How can a helical binder cover nonpolar side chains that lie among both acidic and basic ones? This site on a DUF86 domain-containing protein from Sulfolobaceae poses that problem for a 70-residue minibinder. All structures and binding effects here are computed, and none comes from experiment.

Target sequence: MSTRFWLLYKNIEKGTKVSLDEFSENKELNYEVRNSSLSLYRDVITEASRIVNESEDSKIIWELLRRNIISVSLAQELIDISKIIANIFSIDDAVIYSMLVRIMEDLEELYFSIQKYLSSNA

Starting binder: SEEKIREFAERAKAVLRAINAVQEEILRQAREEGGSEAERRARVALRALRRVKRAFSALVLGRLRALLAE

Backbone model:
Amino acid sequence: MSTRFWLLYKNIEKGTKVSLDEFSENKELNYEVRNSSLSLYRDVITEASRIVNESEDSKIIWELLRRNIISVSLAQELIDISKIIANIFSIDDAVIYSMLVRIMEDLEELYFSIQKYLSSNA
Amino acid sequence: SEEKIREFAERAKAVLRAINAVQEEILRQAREEGGSEAERRARVALRALRRVKRAFSALVLGRLRALLAE
Repeated sequence: MSTRFWLLYKNIEKGTKVSLDEFSENKELNYEVRNSSLSLYRDVITEASRIVNESEDSKIIWELLRRNIISVSLAQELIDISKIIANIFSIDDAVIYSMLVRIMEDLEELYFSIQKYLSSNA
Repeated sequence: SEEKIREFAERAKAVLRAINAVQEEILRQAREEGGSEAERRARVALRALRRVKRAFSALVLGRLRALLAE
């Protein structure tokens, strides 16, 4: 789990290391970044789903907030990210490129919030 | 609308290219100066630029929410 998380995180980070034009032109990198963003989101949200026993993304995020596992600000950003992820393969290159740092940082924060919760409630 | 979203995306490209140009300038100056101190200053500058990228993403989200709400 943690090894897979960092692999996917690093794949997204590759997109932040190149210019917008390189990201748009390199189809293999472009797909890898979009697919890794989807996979990372899904992995972390699936783990959260098991903790809060909800299946719909917004309900999962709301319940994480209600239990004080995440902050209000992170919950709002995750709602935004869920909508981006729903369109991850159709969204414009400039739009997804502009979001990569936010996606990485917010999903990392969610991941550690879940791990902290699990270690405290073991 | 799709057309307004595409027009917004085109304008966002100009900002992203400006950010990319700043990144390239930081790296060029570090290469020209050379040494561990130049590399350290470059890393600090690139981390600050990452903060700018994140801040810009908030503007992108705000505009997208407004366009999708219409």

Each round alters the best design so far, and substitutions carry forward only where stated. Binder positions 9 to 23 lie in helix 1, and 50 to 65 in helix 2.

## Round 1: Ala58

Problem: What does A58R do?

Solution: It is predicted to weaken binding greatly. Ala58 only grazes target Arg102, and the variant has no reliable placement. A long, charged side chain may be hard to fit into these particular surroundings.

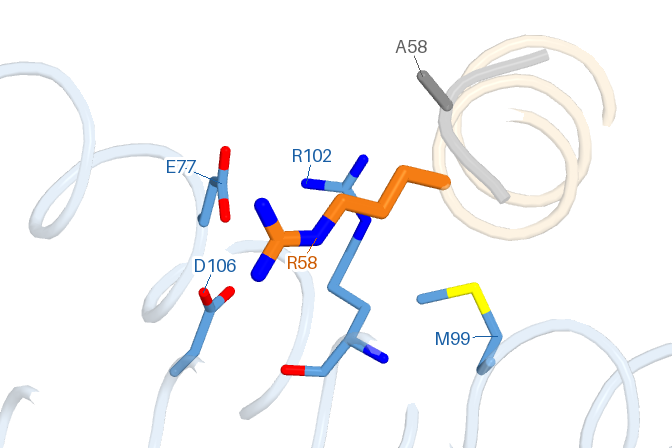
A58R overlaid on the earlier pose near target Glu77 and Arg102, with the old side chain gray, the new orange and target residues blue. Dashes in these pictures mark polar contacts in a single prediction; the text goes by what most predictions agree on, which may be fewer bonds.

## Round 2: Arg17

Problem: How does R17N fare?

Solution: Computed binding goes down sharply. Arg17 forms a salt bridge with target Asp21, which short, neutral asparagine cannot replace. That loss may explain why no convincing complex emerges.

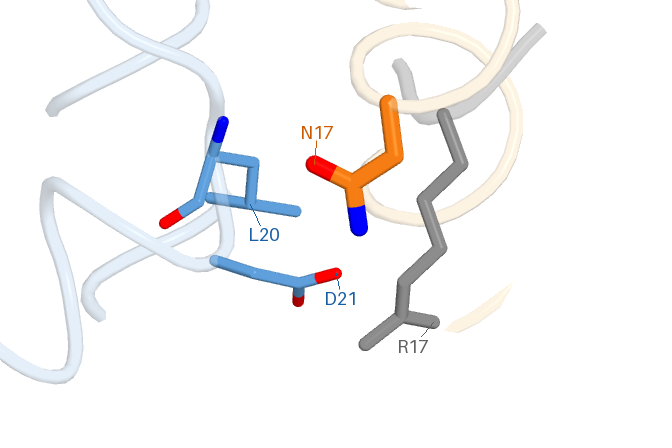
R17N overlaid on the earlier pose, with target Leu20 and Asp21.

## Round 3: Arg50

Problem: What follows from R50Y?

Solution: The variant is a far poorer predicted binder, of uncertain position. Arg50 hydrogen-bonds to target Tyr9, rests against Val101 and pairs with Glu105. Tyrosine offers bulk but probably misses the charge attraction.

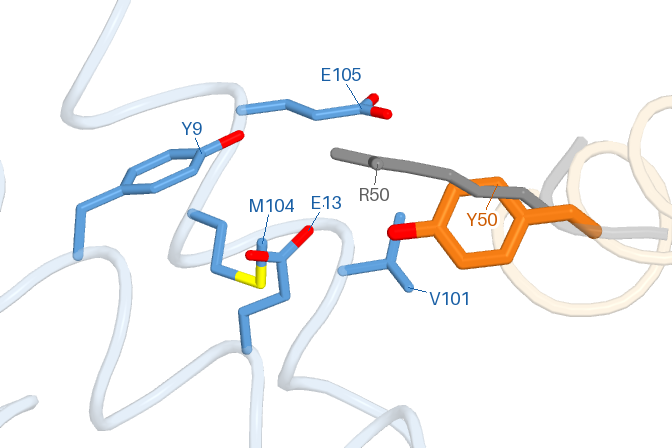
R50Y overlaid on the earlier pose, with target Tyr9, Val101 and Glu105.

## Round 4: Arg50 and Leu61

Problem: What about R50P/L61F?

Solution: The pair is predicted to impair binding severely, leaving no dependable pose. Proline removes the bridge to target Glu105 and may distort the helix. Phenylalanine may crowd target Asp80, Met99 and Arg102, where Leu61 sits. Either could be responsible.

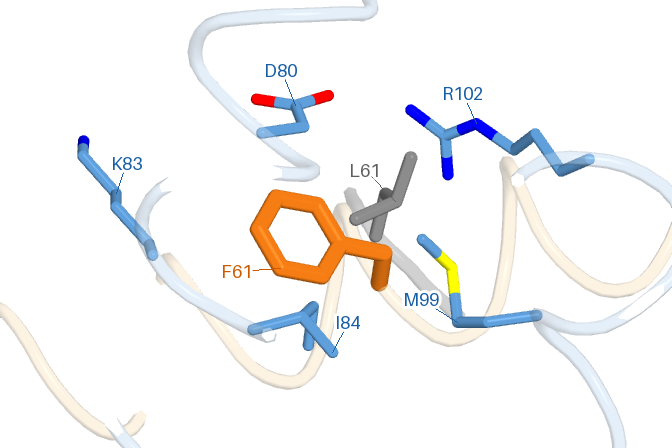
L61F with target Asp80, Met99 and Arg102.

## Round 5: Arg65

Problem: How does R65N compare?

Solution: It is expected to be a much weaker binder. Arg65 pairs with target Asp80, and the variant docks unconvincingly, suggesting that this salt bridge secures the end of helix 2.

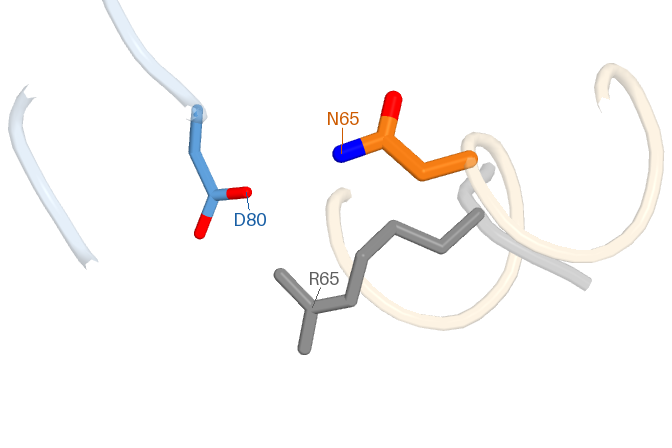
R65N overlaid on the earlier pose, with target Asp80.

## Round 6: Leu64

Problem: What does L64Q change?

Solution: Computed binding falls steeply. Leu64 merely brushes target Val95, yet with polar glutamine the placement becomes uncertain. So light a contact does not explain the loss.

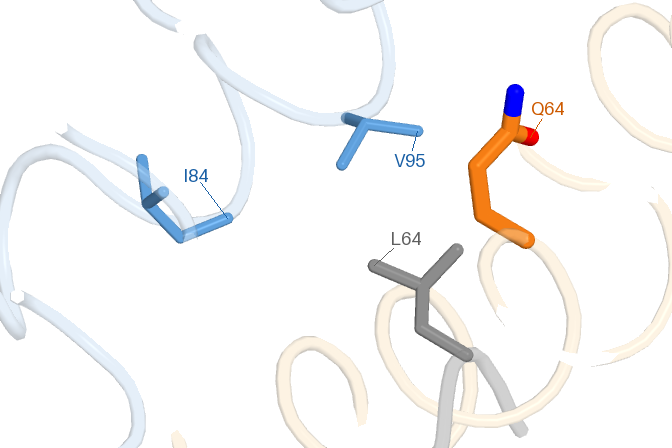
L64Q with target Ile84 and Val95.

## Round 7: Leu64 again

Problem: And L64Y?

Solution: This too is predicted to weaken binding greatly, with no settled pose. Both replacements add a polar group, so the space near target Val95 may prefer a plain hydrocarbon.

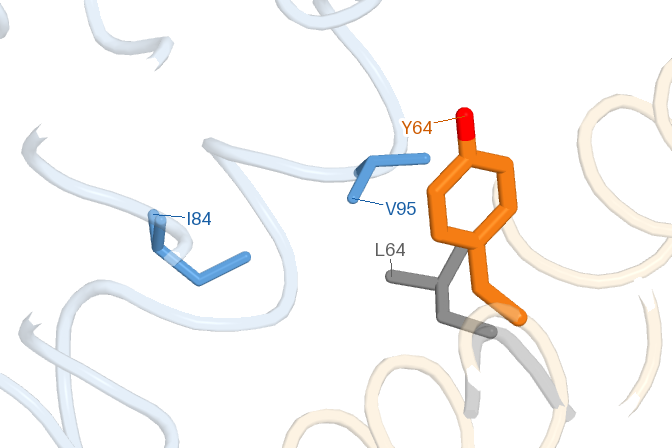
L64Y overlaid on the earlier pose, with target Ile84 and Val95.

## Round 8: Asn20

Problem: How does N20H fare?

Solution: It is predicted to strengthen binding and is kept. Asn20 hydrogen-bonds to target Tyr97 and the Leu20 backbone. Histidine instead bonds to the target's Val18 backbone and lies against Val18 and Ser19, so a polar ring seems to suit this loop. Binder Gln23 also replaces Lys53 in bonding to the backbone of target Thr16.

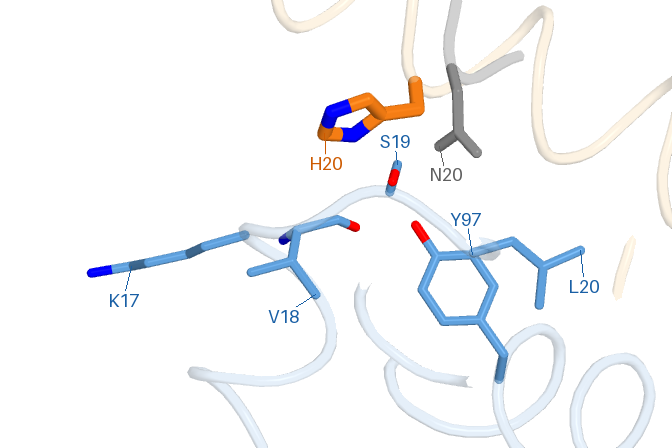
N20H with target Val18, Ser19, Leu20 and Tyr97.

## Round 9: Arg54 and Leu61

Problem: What follows from R54E/L61V?

Solution: Computed binding drops heavily, and no trustworthy complex forms. Arg54 bridges to target Glu77, Glu105 and Asp106, which would probably repel glutamate. Valine may also fall short of target Asp80 and Met99, which Leu61 reaches. The effects are not separated.

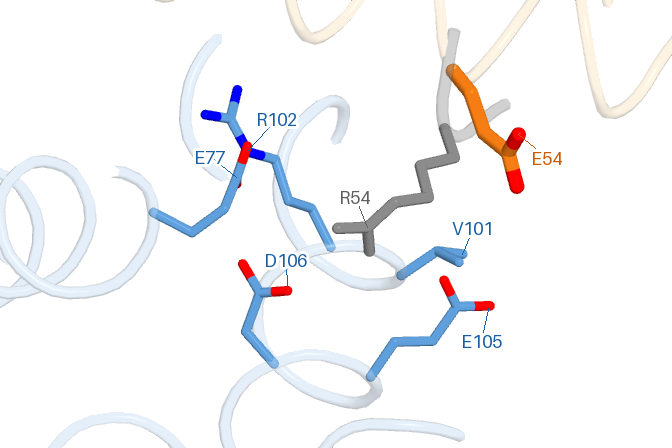
R54E with target Glu77, Glu105 and Asp106.

## Round 10: Arg54

Problem: What does R54M do?

Solution: It gives a poorer predicted binder. Methionine lies against target Val101, Arg102 and Glu105 and keeps the backbone hydrogen bond to Arg102, but the salt bridges vanish. Packing apparently cannot replace charge here.

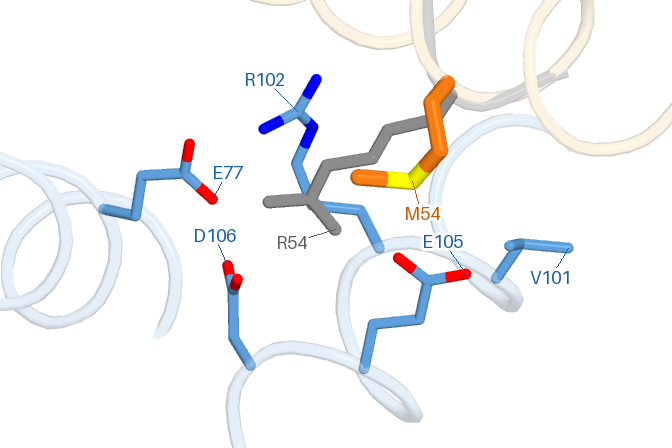
R54M with target Val101, Arg102 and Glu105.

## Round 11: Ser57

Problem: How does S57L compare?

Solution: It is predicted to impair binding badly. Ser57 nestles against target Met99 and hydrogen-bonds to Arg102. Leucine lacks the hydroxyl and may be too large, and the variant finds no clear placement.

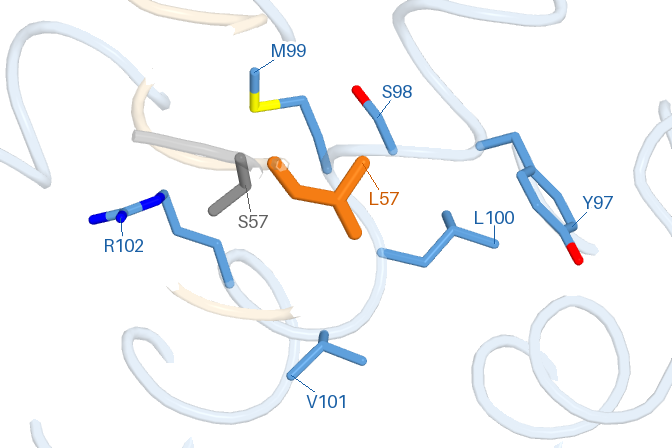
S57L overlaid on the earlier pose, with target Ser98, Met99 and Arg102.

## Round 12: His20

Problem: What about H20L?

Solution: The variant is expected to be a far weaker binder. Leucine cannot reproduce histidine's hydrogen bond to the target's Val18 backbone. The binder sits differently, with Leu20 just grazing target Glu105, which suggests that a polar contact here helps orient it.

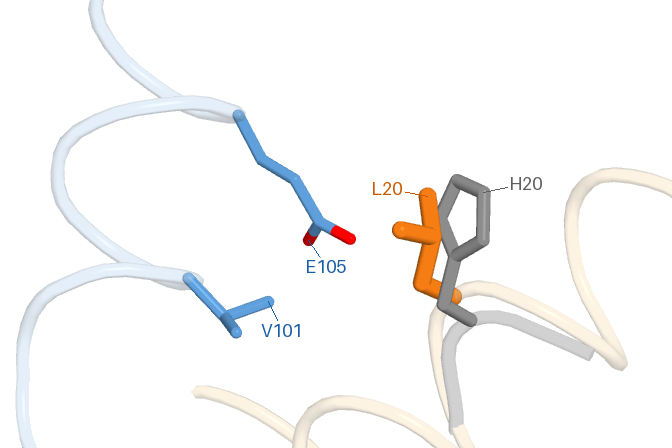
H20L with the old binder overlaid on the new pose, near target Val101 and Glu105.

## Round 13: Ser57 and Ala58

Problem: What does S57G/A58R change?

Solution: Computed binding goes up, and both substitutions carry forward. Arg58 gains a salt bridge with target Glu77 and lies against Arg102 despite their like charges. Gly57 gives up serine's hydrogen bond and only skims the target. Binder Arg54 loses its backbone bond and close charge encounter with target Arg102, while binder Val60 leaves target Met99.

A58R alone lowers computed binding in round 1, so glycine may make room for arginine, although that earlier variant also lacks His20.

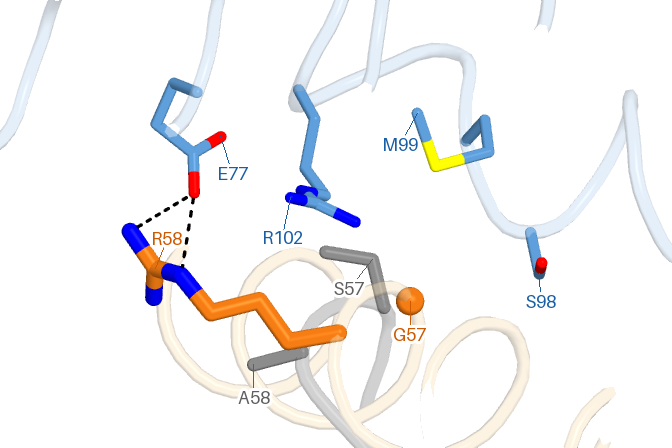
S57G/A58R with target Glu77, Met99 and Arg102.

## Round 14: Val60

Problem: How does V60Q fare?

Solution: It is a much poorer predicted binder. Valine rests on target Ser98, which glutamine hardly contacts. Binder His20 loses its bond to target Val18, and binder Gln23 switches from target Thr16 to Lys17. Although binder Arg50 and Lys53 regain hydrogen bonds, the fit seems disturbed.

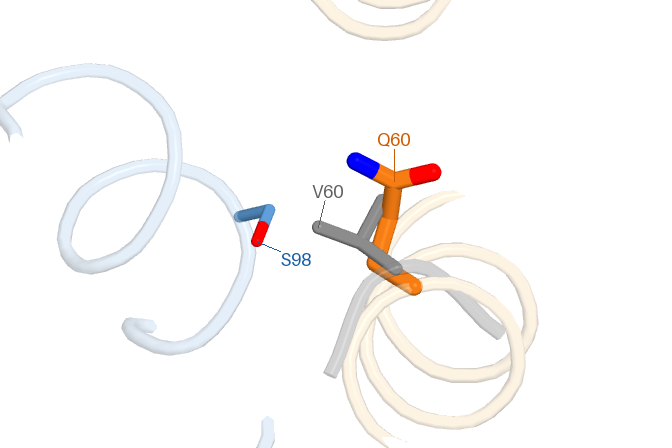
V60Q with target Ser98.

## Round 15: Ala9

Problem: What follows from A9L?

Solution: It is predicted to improve binding and is retained. Alanine has no consistent contact, whereas leucine lightly touches target Asp92 and Val95. Binder Leu64 now settles against Val95, so the benefit may be partly indirect.

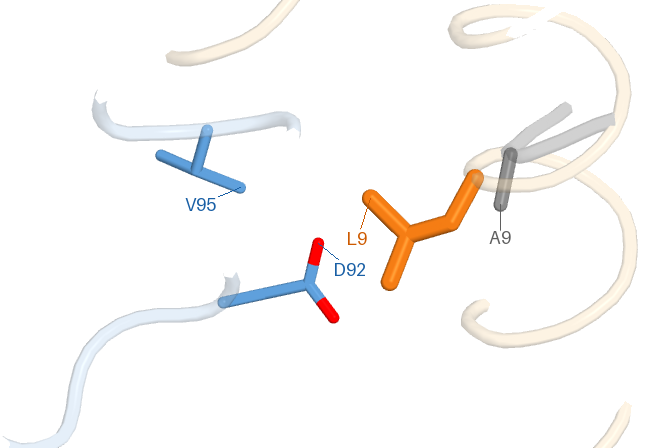
A9L with target Asp92 and Val95.

## Round 16: Leu9 and Leu16

Problem: What does L9F/L16I do?

Solution: Computed binding plunges, leaving the pose unresolved. Leu16 fits against target Leu20, Ala94, Tyr97 and Ser98. Isoleucine's different branching could spoil that fit, or phenylalanine could crowd target Asp92 and Val95. Neither is tested alone.

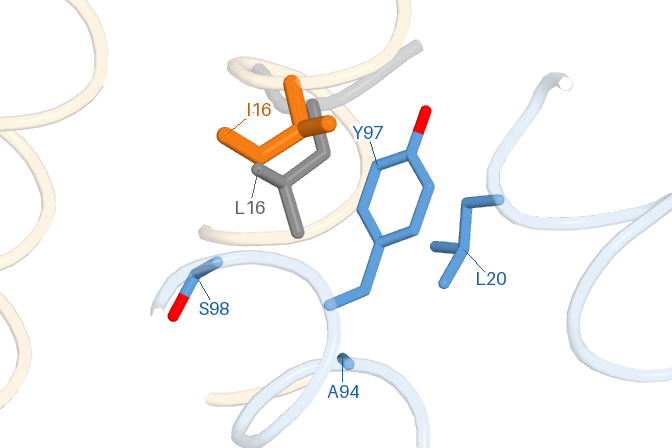
L16I overlaid on the earlier pose, with target Leu20, Ala94, Tyr97 and Ser98.

## Round 17: His20 again

Problem: How does H20V compare?

Solution: It is predicted to weaken binding. Valine contacts target Ser19 and Tyr97 but loses histidine's hydrogen bonds to the Val18 and Ser19 backbone, the likely cause. Binder Arg54 also stops resting on target Val101.

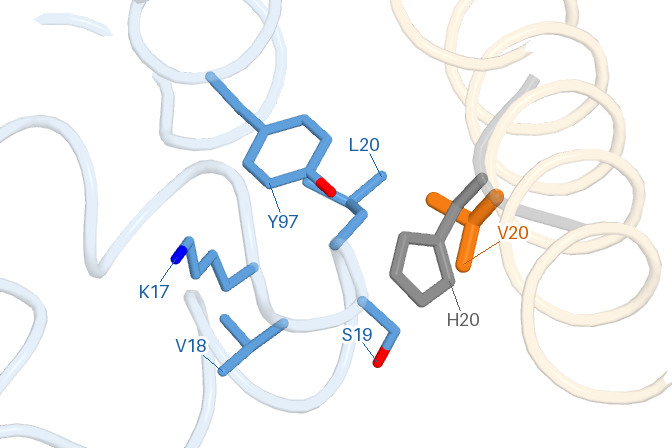
H20V with target Val18, Ser19 and Tyr97.

## What the target wants

The best design overall carries A9L/N20H/S57G/A58R and is a far better predicted binder than the start, with a confidently modelled interface.

Final binder: SEEKIREFLERAKAVLRAIHAVQEEILRQAREEGGSEAERRARVALRALRRVKRAFGRLVLGRLRALLAE

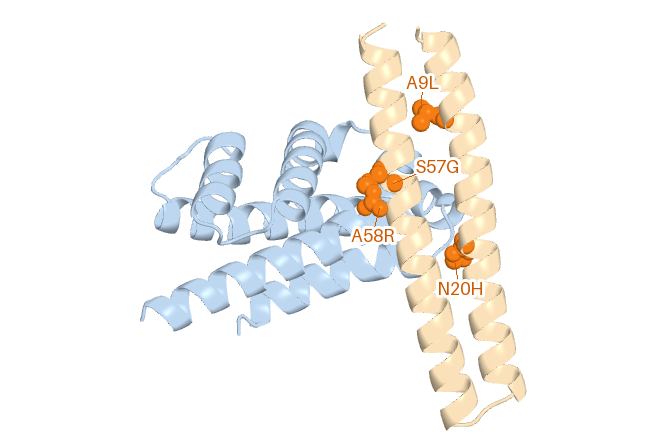
The final complex, with the target pale blue, the binder pale orange and side chains changed from the start as orange spheres.

The predictions favor binder arginines facing the target's acids: position 17 for Asp21, 50 for Glu105, 54 for Glu77, Glu105 and Asp106, and 65 for Asp80. Arginine at 58 also reaches target Glu77, but is favored only in designs with Gly57 and His20.

They also favor histidine at binder position 20, bonding to the target's loop backbone, and aliphatic packing from binder Leu9, Leu16, Val60, Leu61 and Leu64 along the target helix bearing Val95, Ser98 and Met99. They argue against removing or reversing the arginines' charges, placing an aliphatic residue at 20, adding bulk at 57, or introducing polar groups at 60 and 64.